Designing a minibinder for a Bradymonas HPr kinase/phosphorylase domain

The target is the HPr kinase/phosphorylase C-terminal domain-containing protein of Bradymonas sediminis, possibly represented here by just one domain.

Target sequence: MERVFLPLYALFSMPDAVALHGSAVVLNGEAFLFIGRSGAGKSTTAYEFVRRGATLLADDLIVADVARGIALGGAPTLRLWKGEGALPEAQEDRSLWRHDASKRWFRIPAERGAASAVPIAAIVMLDPDTLGGQRDVLPGLETSPQRKALTDLLGQTFDLSHGTPEWMVARFRNTARLIREYPFYHFRYVKSADGKPTHMDALYQAIVGLASK

The binder is a helical miniprotein of 74 residues.

Starting binder sequence: SDDDEEFRNIMRLLRRILRYFARKHGHRNHELRRYLARFDGDDVDDDTDDDLEDLIDFVLDLVDEDERRRRRRR

The two are predicted to dock like this:
Amino acid sequence: MERVFLPLYALFSMPDAVALHGSAVVLNGEAFLFIGRSGAGKSTTAYEFVRRGATLLADDLIVADVARGIALGGAPTLRLWKGEGALPEAQEDRSLWRHDASKRWFRIPAERGAASAVPIAAIVMLDPDTLGGQRDVLPGLETSPQRKALTDLLGQTFDLSHGTPEWMVARFRNTARLIREYPFYHFRYVKSADGKPTHMDALYQAIVGLASK
Amino acid sequence: SDDDEEFRNIMRLLRRILRYFARKHGHRNHELRRYLARFDGDDVDDDTDDDLEDLIDFVLDLVDEDERRRRRRR
């Protein structure tokens, strides 16, 4: 993971940063961070937003500097499932390290990639109902108490410490600061049986609504 | 289940943070020692959301106090 090592190396010098497992896009000069469990559609969401005119900021790894209130951009690449297809303007980049043969990496044209640092607007946890839940759940952005938001966001942070307690404290502190200083939403939706992102128009319109303020 | 595993991982993180502050500030924080005794005693087999919320609040207080001390030393 050469591209993962480079962001992690920078984090050793950034005591106010936190590493999130997710993707991020830019709308109206502000970063929207998408987190969630594996299979929640983080990279698919970034892909679909770029198709609609957003700029890609990060995929797989987001670095947030909470002291400056910014998210840092990475390589303009997306990690998509093989069945999702490729953007017509994107080229597969085989030079990237791959651990999972079910996924492919794609390089986005430079004009669709973000600047190196972008102010954070909001954090959105993608929360699909994948197991026999309510089939009539209406998609939408929902808030939650800060303690629950903190627990959910902590679950989506990378452990940078290798067991060092100072880094565990920093991970917790920086995550708590993100929750206190930025809006945190859940986006609940029902996955379609064929894997198509039928919820994406609703999600995009909700985020555009946030970005226009 | 995945929810149970995530809960256990967060509790392990919080337990490690408590141990760090116990080594740093030790016997001066009686509530910290009580939390650690509960974890080390292994006498509670029901971890509820209320217990997690109280522990998160307590750890937030410890971390906020530690941050204020760090800022004063600068």

The site on the target is mostly helical, spanning R147 to Q156 and P165 to R180, with loop residues R37, L160 and S161 alongside. It mixes hydrophobic side chains with several arginines, and the binder faces it with its first and third helices. Apart from target R37, residues numbered up to 74 below belong to the binder, and higher numbers belong to the target.

Every structure and every verdict on binding here comes from computation, not measurement. Each candidate carries replacements made in the template, the best design so far, and is compared with it. The starting binder is the first template.

1. Is the candidate with L14S and Y20W predicted to bind more strongly or more weakly than the template? Much more weakly. In the template's first helix, L14 rests against target F172, and Y20 lies over P165, E166 and V169. The candidate has no reliable modelled placement, so its contacts are unknown. Small, polar serine probably leaves F172 poorly covered, and tryptophan may be too bulky, but the two effects cannot be separated. Neither replacement is kept.

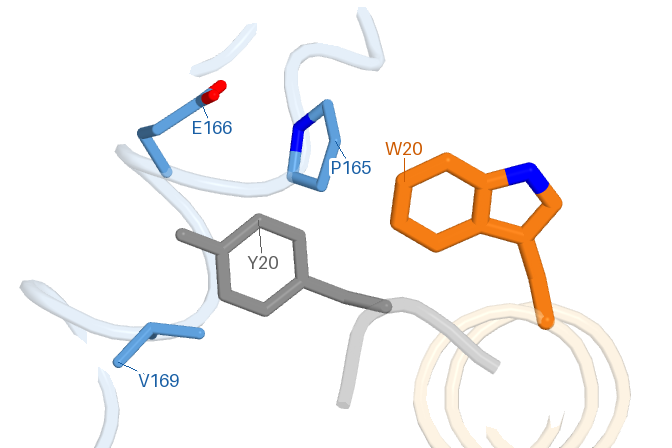
Y20W overlaid on the template's pose near target P165, E166 and V169, with the old side chain gray, the new one orange and target residues blue. Here and below, any dashes link polar atoms that lie close in one sampled model; some don't hold up in repeat predictions, and the text doesn't count them.

2. What impact do I17K and F21L have on predicted binding strength? It falls sharply, and the template stays. I17 sits among target M168, V169 and F172, while F21 touches V169. No trustworthy arrangement emerges for the candidate. Lysine would bring a charge into a hydrophobic cluster, which seems the likelier problem, though the smaller leucine could also cost some packing.

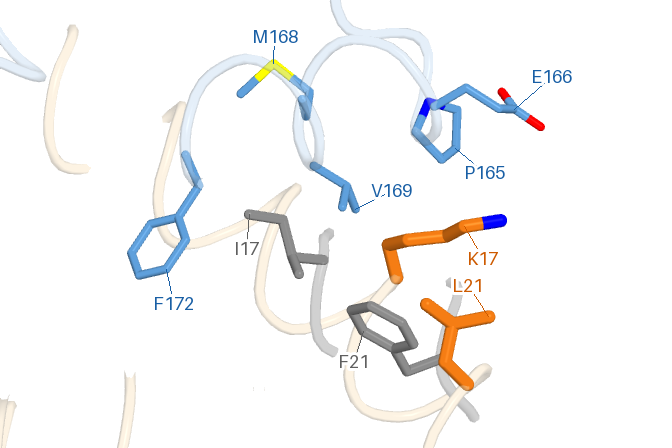
I17K and F21L with target P165, E166, M168, V169 and F172.

3. Could Y20V with V63Q weaken the interaction? Yes, the prediction is that it weakens greatly, so both are dropped. V63, in the third helix, nestles against target V169, F172 and R173, a setting that plausibly suits a compact hydrocarbon better than a longer polar amide. Valine at 20 also has less reach than tyrosine. With the candidate's position on the target uncertain, either could be responsible.

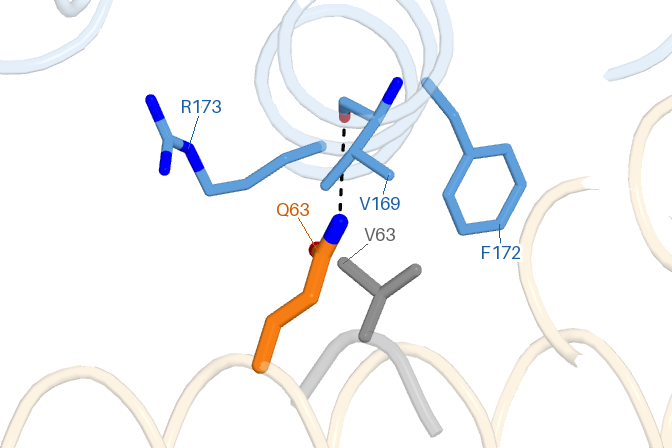
V63Q beside target V169, F172 and R173.

4. Are V63W and D64Y likely to hurt the interaction? Yes, they are expected to hurt it badly. Tryptophan may not fit the space V63 occupies against target V169, F172 and R173, and tyrosine cannot reproduce the salt bridge from D64 to R180. The model cannot place this candidate with confidence, so both explanations are inferences. The template is unchanged.

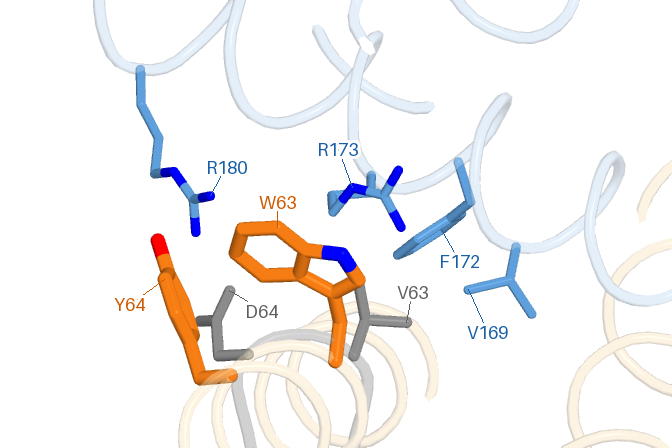
V63W and D64Y overlaid on the template's pose, with target V169, F172, R173 and R180.

5. With E67M and R70K, is predicted binding increased, decreased or unchanged? Decreased, and the pair is set aside. E67 both lies against target R173 and forms a salt bridge with it, whereas methionine keeps only the contact. R70 holds a positive charge near that same arginine, while K70 has no stable contact with the target. Easing this repulsion ought to help if anything, which points to the lost salt bridge as the cost.

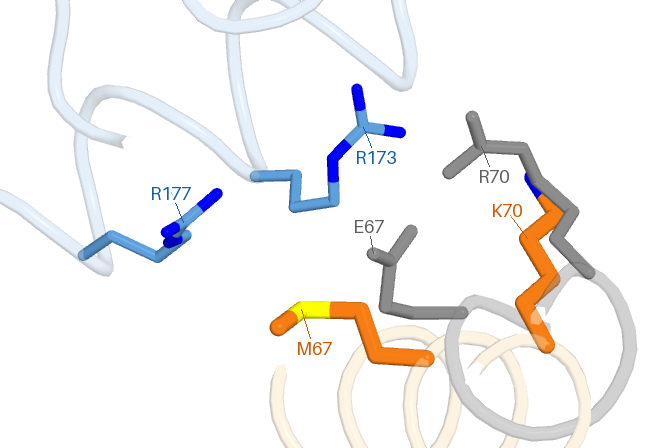
E67M and R70K near target R173 and R177.

6. Do Y20I and E67Y make a stronger or weaker binder in the model? A weaker one, so the template stands. Isoleucine at 20 still meets target P165 and V169 but no longer E166. Tyrosine at 67 leans on R173 without the salt bridge. As in the previous candidate, a neutral residue at 67 accompanies a decline, suggesting that the negative charge matters, although position 20 may contribute.

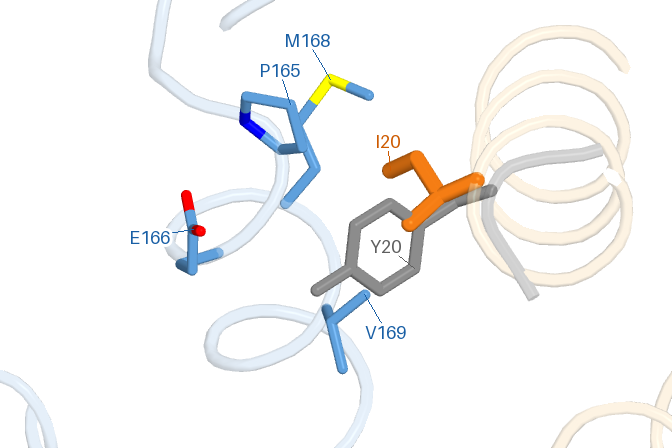
Y20I with target P165, E166, M168 and V169.

7. How do D2E and L13I affect computed binding strength? It is essentially unaffected, and neither is adopted. Position 2 only grazes target R37 with either acid. L13 contacts M168, while isoleucine also reaches L154 and R171, and binder I10 picks up L154 as well. The added contacts bring no predicted gain, perhaps because rearranging a side chain of the same size buries little extra surface.

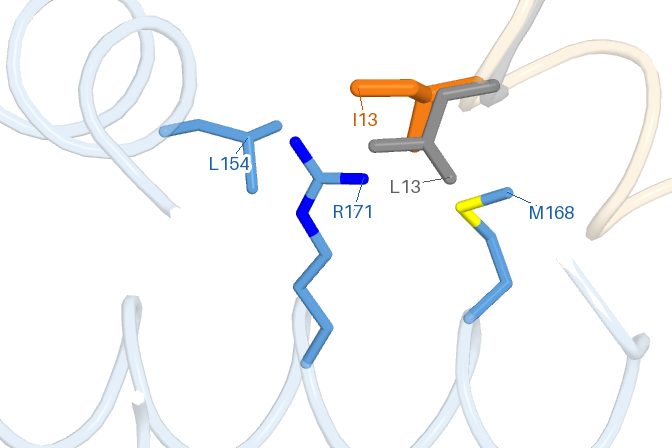
L13I among target L154, M168 and R171.

8. Could D57L and L60F weaken the interaction? Yes, the model indicates a large loss, and both are discarded. D57 lies against target R147 in a salt bridge, and L60 fits against L150 and F172. The candidate yields no dependable complex. Leucine removes the charge that complements the arginine, and phenylalanine may crowd the space beside F172, so there are plausible costs at both positions.

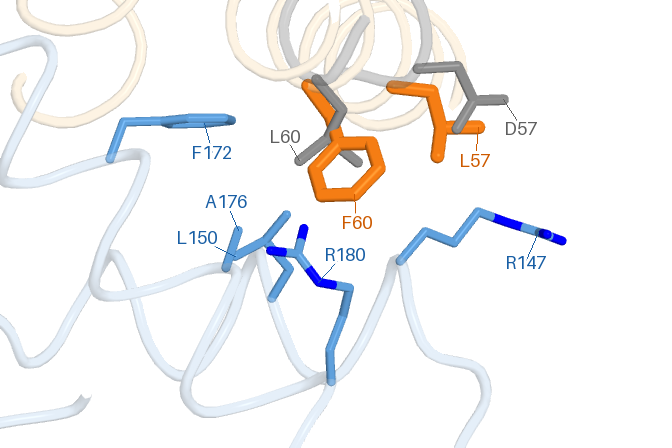
D57L and L60F with target R147, L150, F172, A176 and R180.

9. Are Y20H and L60I likely to hurt the interaction? No, predicted binding stays about the same. Isoleucine at 60 preserves leucine's contacts with target L150 and F172, as suits a similar hydrophobic side chain. Histidine at 20 keeps P165 but gives up E166 and V169, which hints that those contacts are dispensable here. With no gain, the template remains.

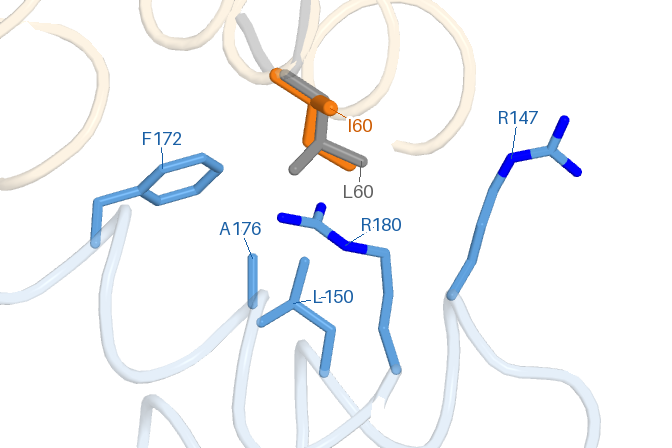
L60I with target R147, L150, F172, A176 and R180.

10. Do F21R and D64Y leave predicted binding increased, decreased or unchanged? Greatly decreased, so neither goes forward. Arginine replaces a ring that covers target V169, adding positive charge near an already arginine-rich surface. D64Y again removes the acidic partner of R180. No convincing binding geometry is found, and since D64Y appears only in company, its own share is unknown.

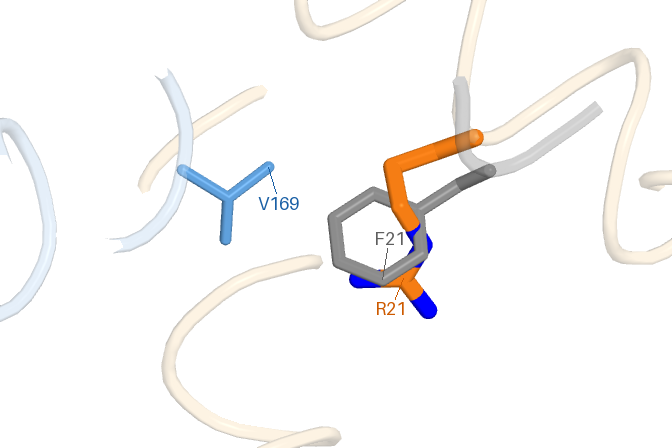
F21R next to target V169.

11. Is the candidate with L13F and L60A expected to be a stronger or weaker binder? Stronger, and it becomes the template. Where L13 touches only target M168, phenylalanine extends across M168, R171 and F172. Alanine at 60 keeps F172 but releases L150, and binder I56 now meets R147, L150 and F172. Meanwhile I17 loses V169, D57 stops lying against R147, and the salt bridge from D64 to R180 disappears, so that bridge is evidently not essential. A broad ring at 13 and less bulk at 60 may let the helices settle more snugly, but neither can be credited alone.

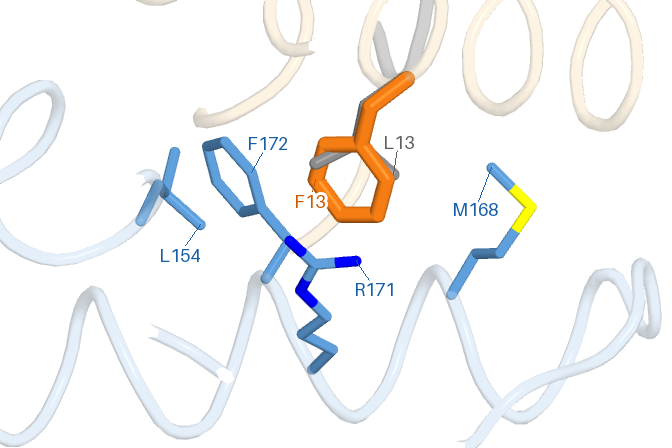
L13F with target L154, M168, R171 and F172.

12. What do Y20R and A60R do to predicted binding strength? They reduce it drastically, and the template is retained. Y20 now rests on target P165 and V169, and A60 on F172. Arginines put long, charged chains at both hydrophobic spots, and the one at 60 may also be repelled by the target's own arginines. This is chemical reasoning only, as the candidate's modelled position is unreliable.

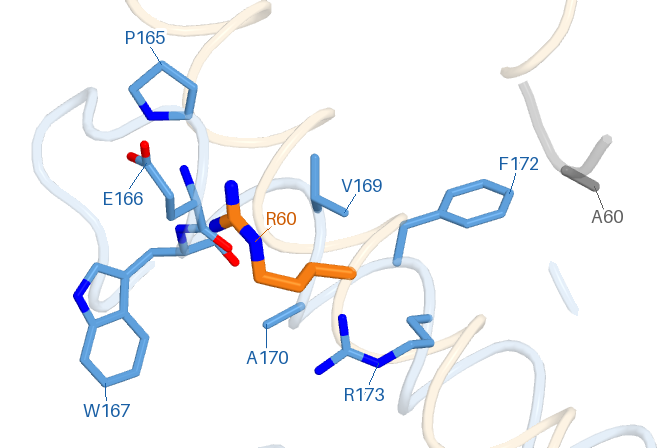
A60R overlaid on the template's pose, with target P165, E166, W167, V169, A170, F172 and R173.

13. Could L36A and E53Y weaken the interaction? Unlikely; they are predicted to strengthen it, and both join the template. Position 36, in the second helix, has no lasting target contact before or after. At 53, tyrosine gives up glutamate's salt bridge to target R147 but stays against that residue, where an aromatic face can pair well with the flat, charged end of arginine. Elsewhere, F13 gains L160, while I56 loses R147 and F172. Y53 is the more direct explanation, though L36A could act through the binder's fold.

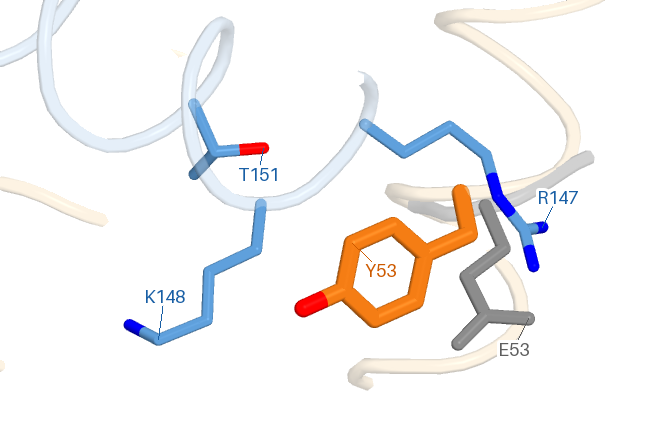
E53Y beside target R147, K148 and T151.

14. Are Y20F and E67D likely to hurt the interaction? No, in the model it stays much the same, and the template is kept. Phenylalanine holds on to target P165 and V169 and adds E166, so tyrosine's hydroxyl seems unnecessary. Aspartate maintains both the contact and the salt bridge with R173. Together with the neutral residues tried at 67, this suggests that charge matters more there than length.

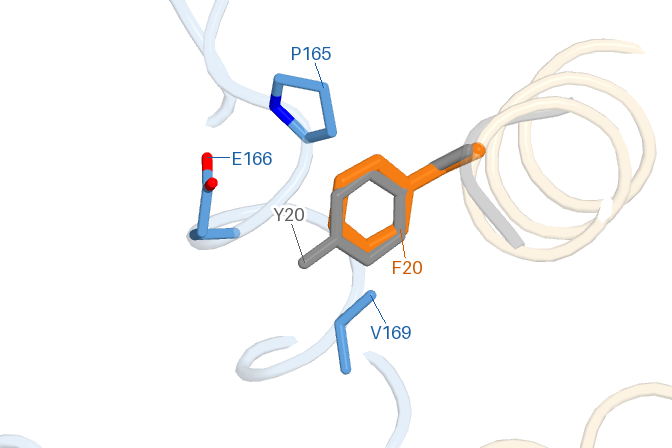
Y20F with target P165, E166 and V169.

15. Should the predicted effect of D3W and E67A on binding be classed as increased, decreased or unchanged? Decreased, by a wide margin, so both are left behind. D3 forms a salt bridge with target R37, and E67 with R173. Neither tryptophan nor alanine can do so, and the candidate finds no well-defined position. Losing charge pairs on both contacting helices at once is a plausible cause.

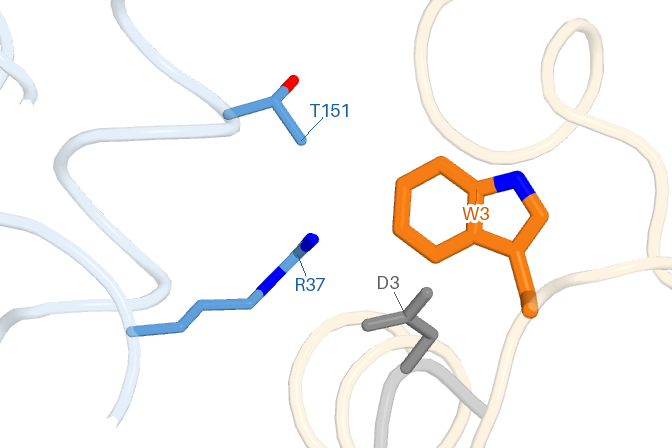
D3W overlaid on the template's pose near target R37 and T151.

16. Is the candidate with D3E and I10V a stronger or weaker binder by prediction? Neither; it is about on par with the template, which stays. Glutamate keeps the salt bridge to target R37 and also lies along its side chain. Position 10 trades isoleucine's contact with G155 for valine's with L154, and F13 loses L160. Both replacements preserve the original chemistry, and the small shifts appear to matter little or cancel out.

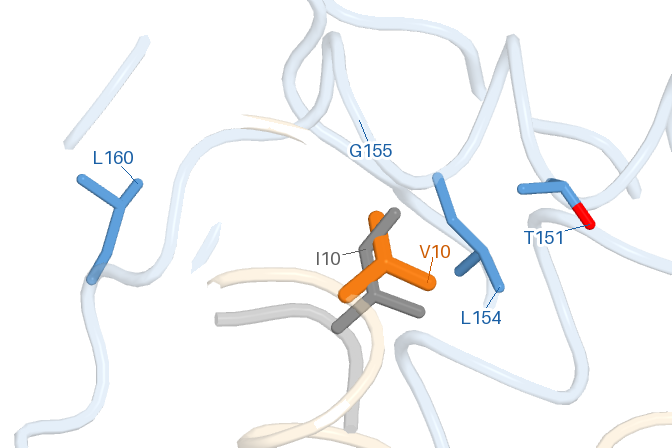
I10V with target T151, L154, G155 and L160.

17. What impact do R16L and Y20Q have on computed binding strength? It drops steeply, and neither is taken up. Leucine at 16 touches target M168 just as arginine does. Glutamine at 20 keeps P165 but loses V169, and F13 slips off L160. Similar losses are tolerated in candidates 9 and 16, so the contacts do not explain a fall this large.

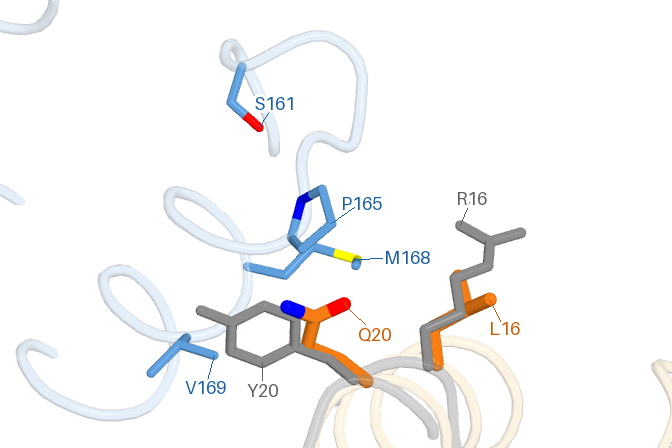
Y20Q and R16L with target S161, P165, M168 and V169.

The best design overall is candidate 13, which carries L13F, L36A, E53Y and L60A. It is predicted to bind far better than the starting binder, with a confidently modelled interface.

Final binder sequence: SDDDEEFRNIMRFLRRILRYFARKHGHRNHELRRYAARFDGDDVDDDTDDDLYDLIDFVADLVDEDERRRRRRR

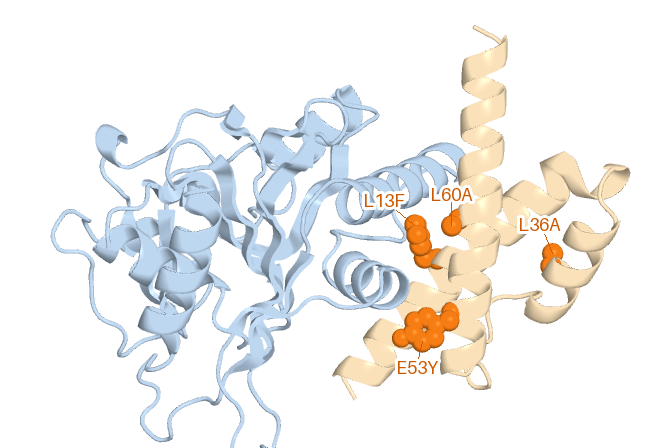
The whole final complex, with the target pale blue, the binder pale orange and the side chains that differ from the start as orange spheres.

What does this target want from a binder? The predictions favor a hydrophobic core over target M168, V169 and F172, supplied by F13, L14, I17 and F21 in the first helix and V59, A60 and V63 in the third. They favor a broad aromatic ring at 13, paired with a small residue at 60, and a compact nonpolar side chain at 63. Position 20 accepts tyrosine, phenylalanine or histidine against P165, and is best left beside R16.

Around that core, the predictions favor complementing the target's arginines: an acid at 67 for R173, acids at 3 and 6 for target R37, and Y53 with D57 for R147. Either aspartate or glutamate serves at 3 and 67. They argue against charged or polar residues in the core, large rings at 60 or 63, and neutral residues at 67. Because every candidate changes two positions, these preferences are inferred from pairs of replacements.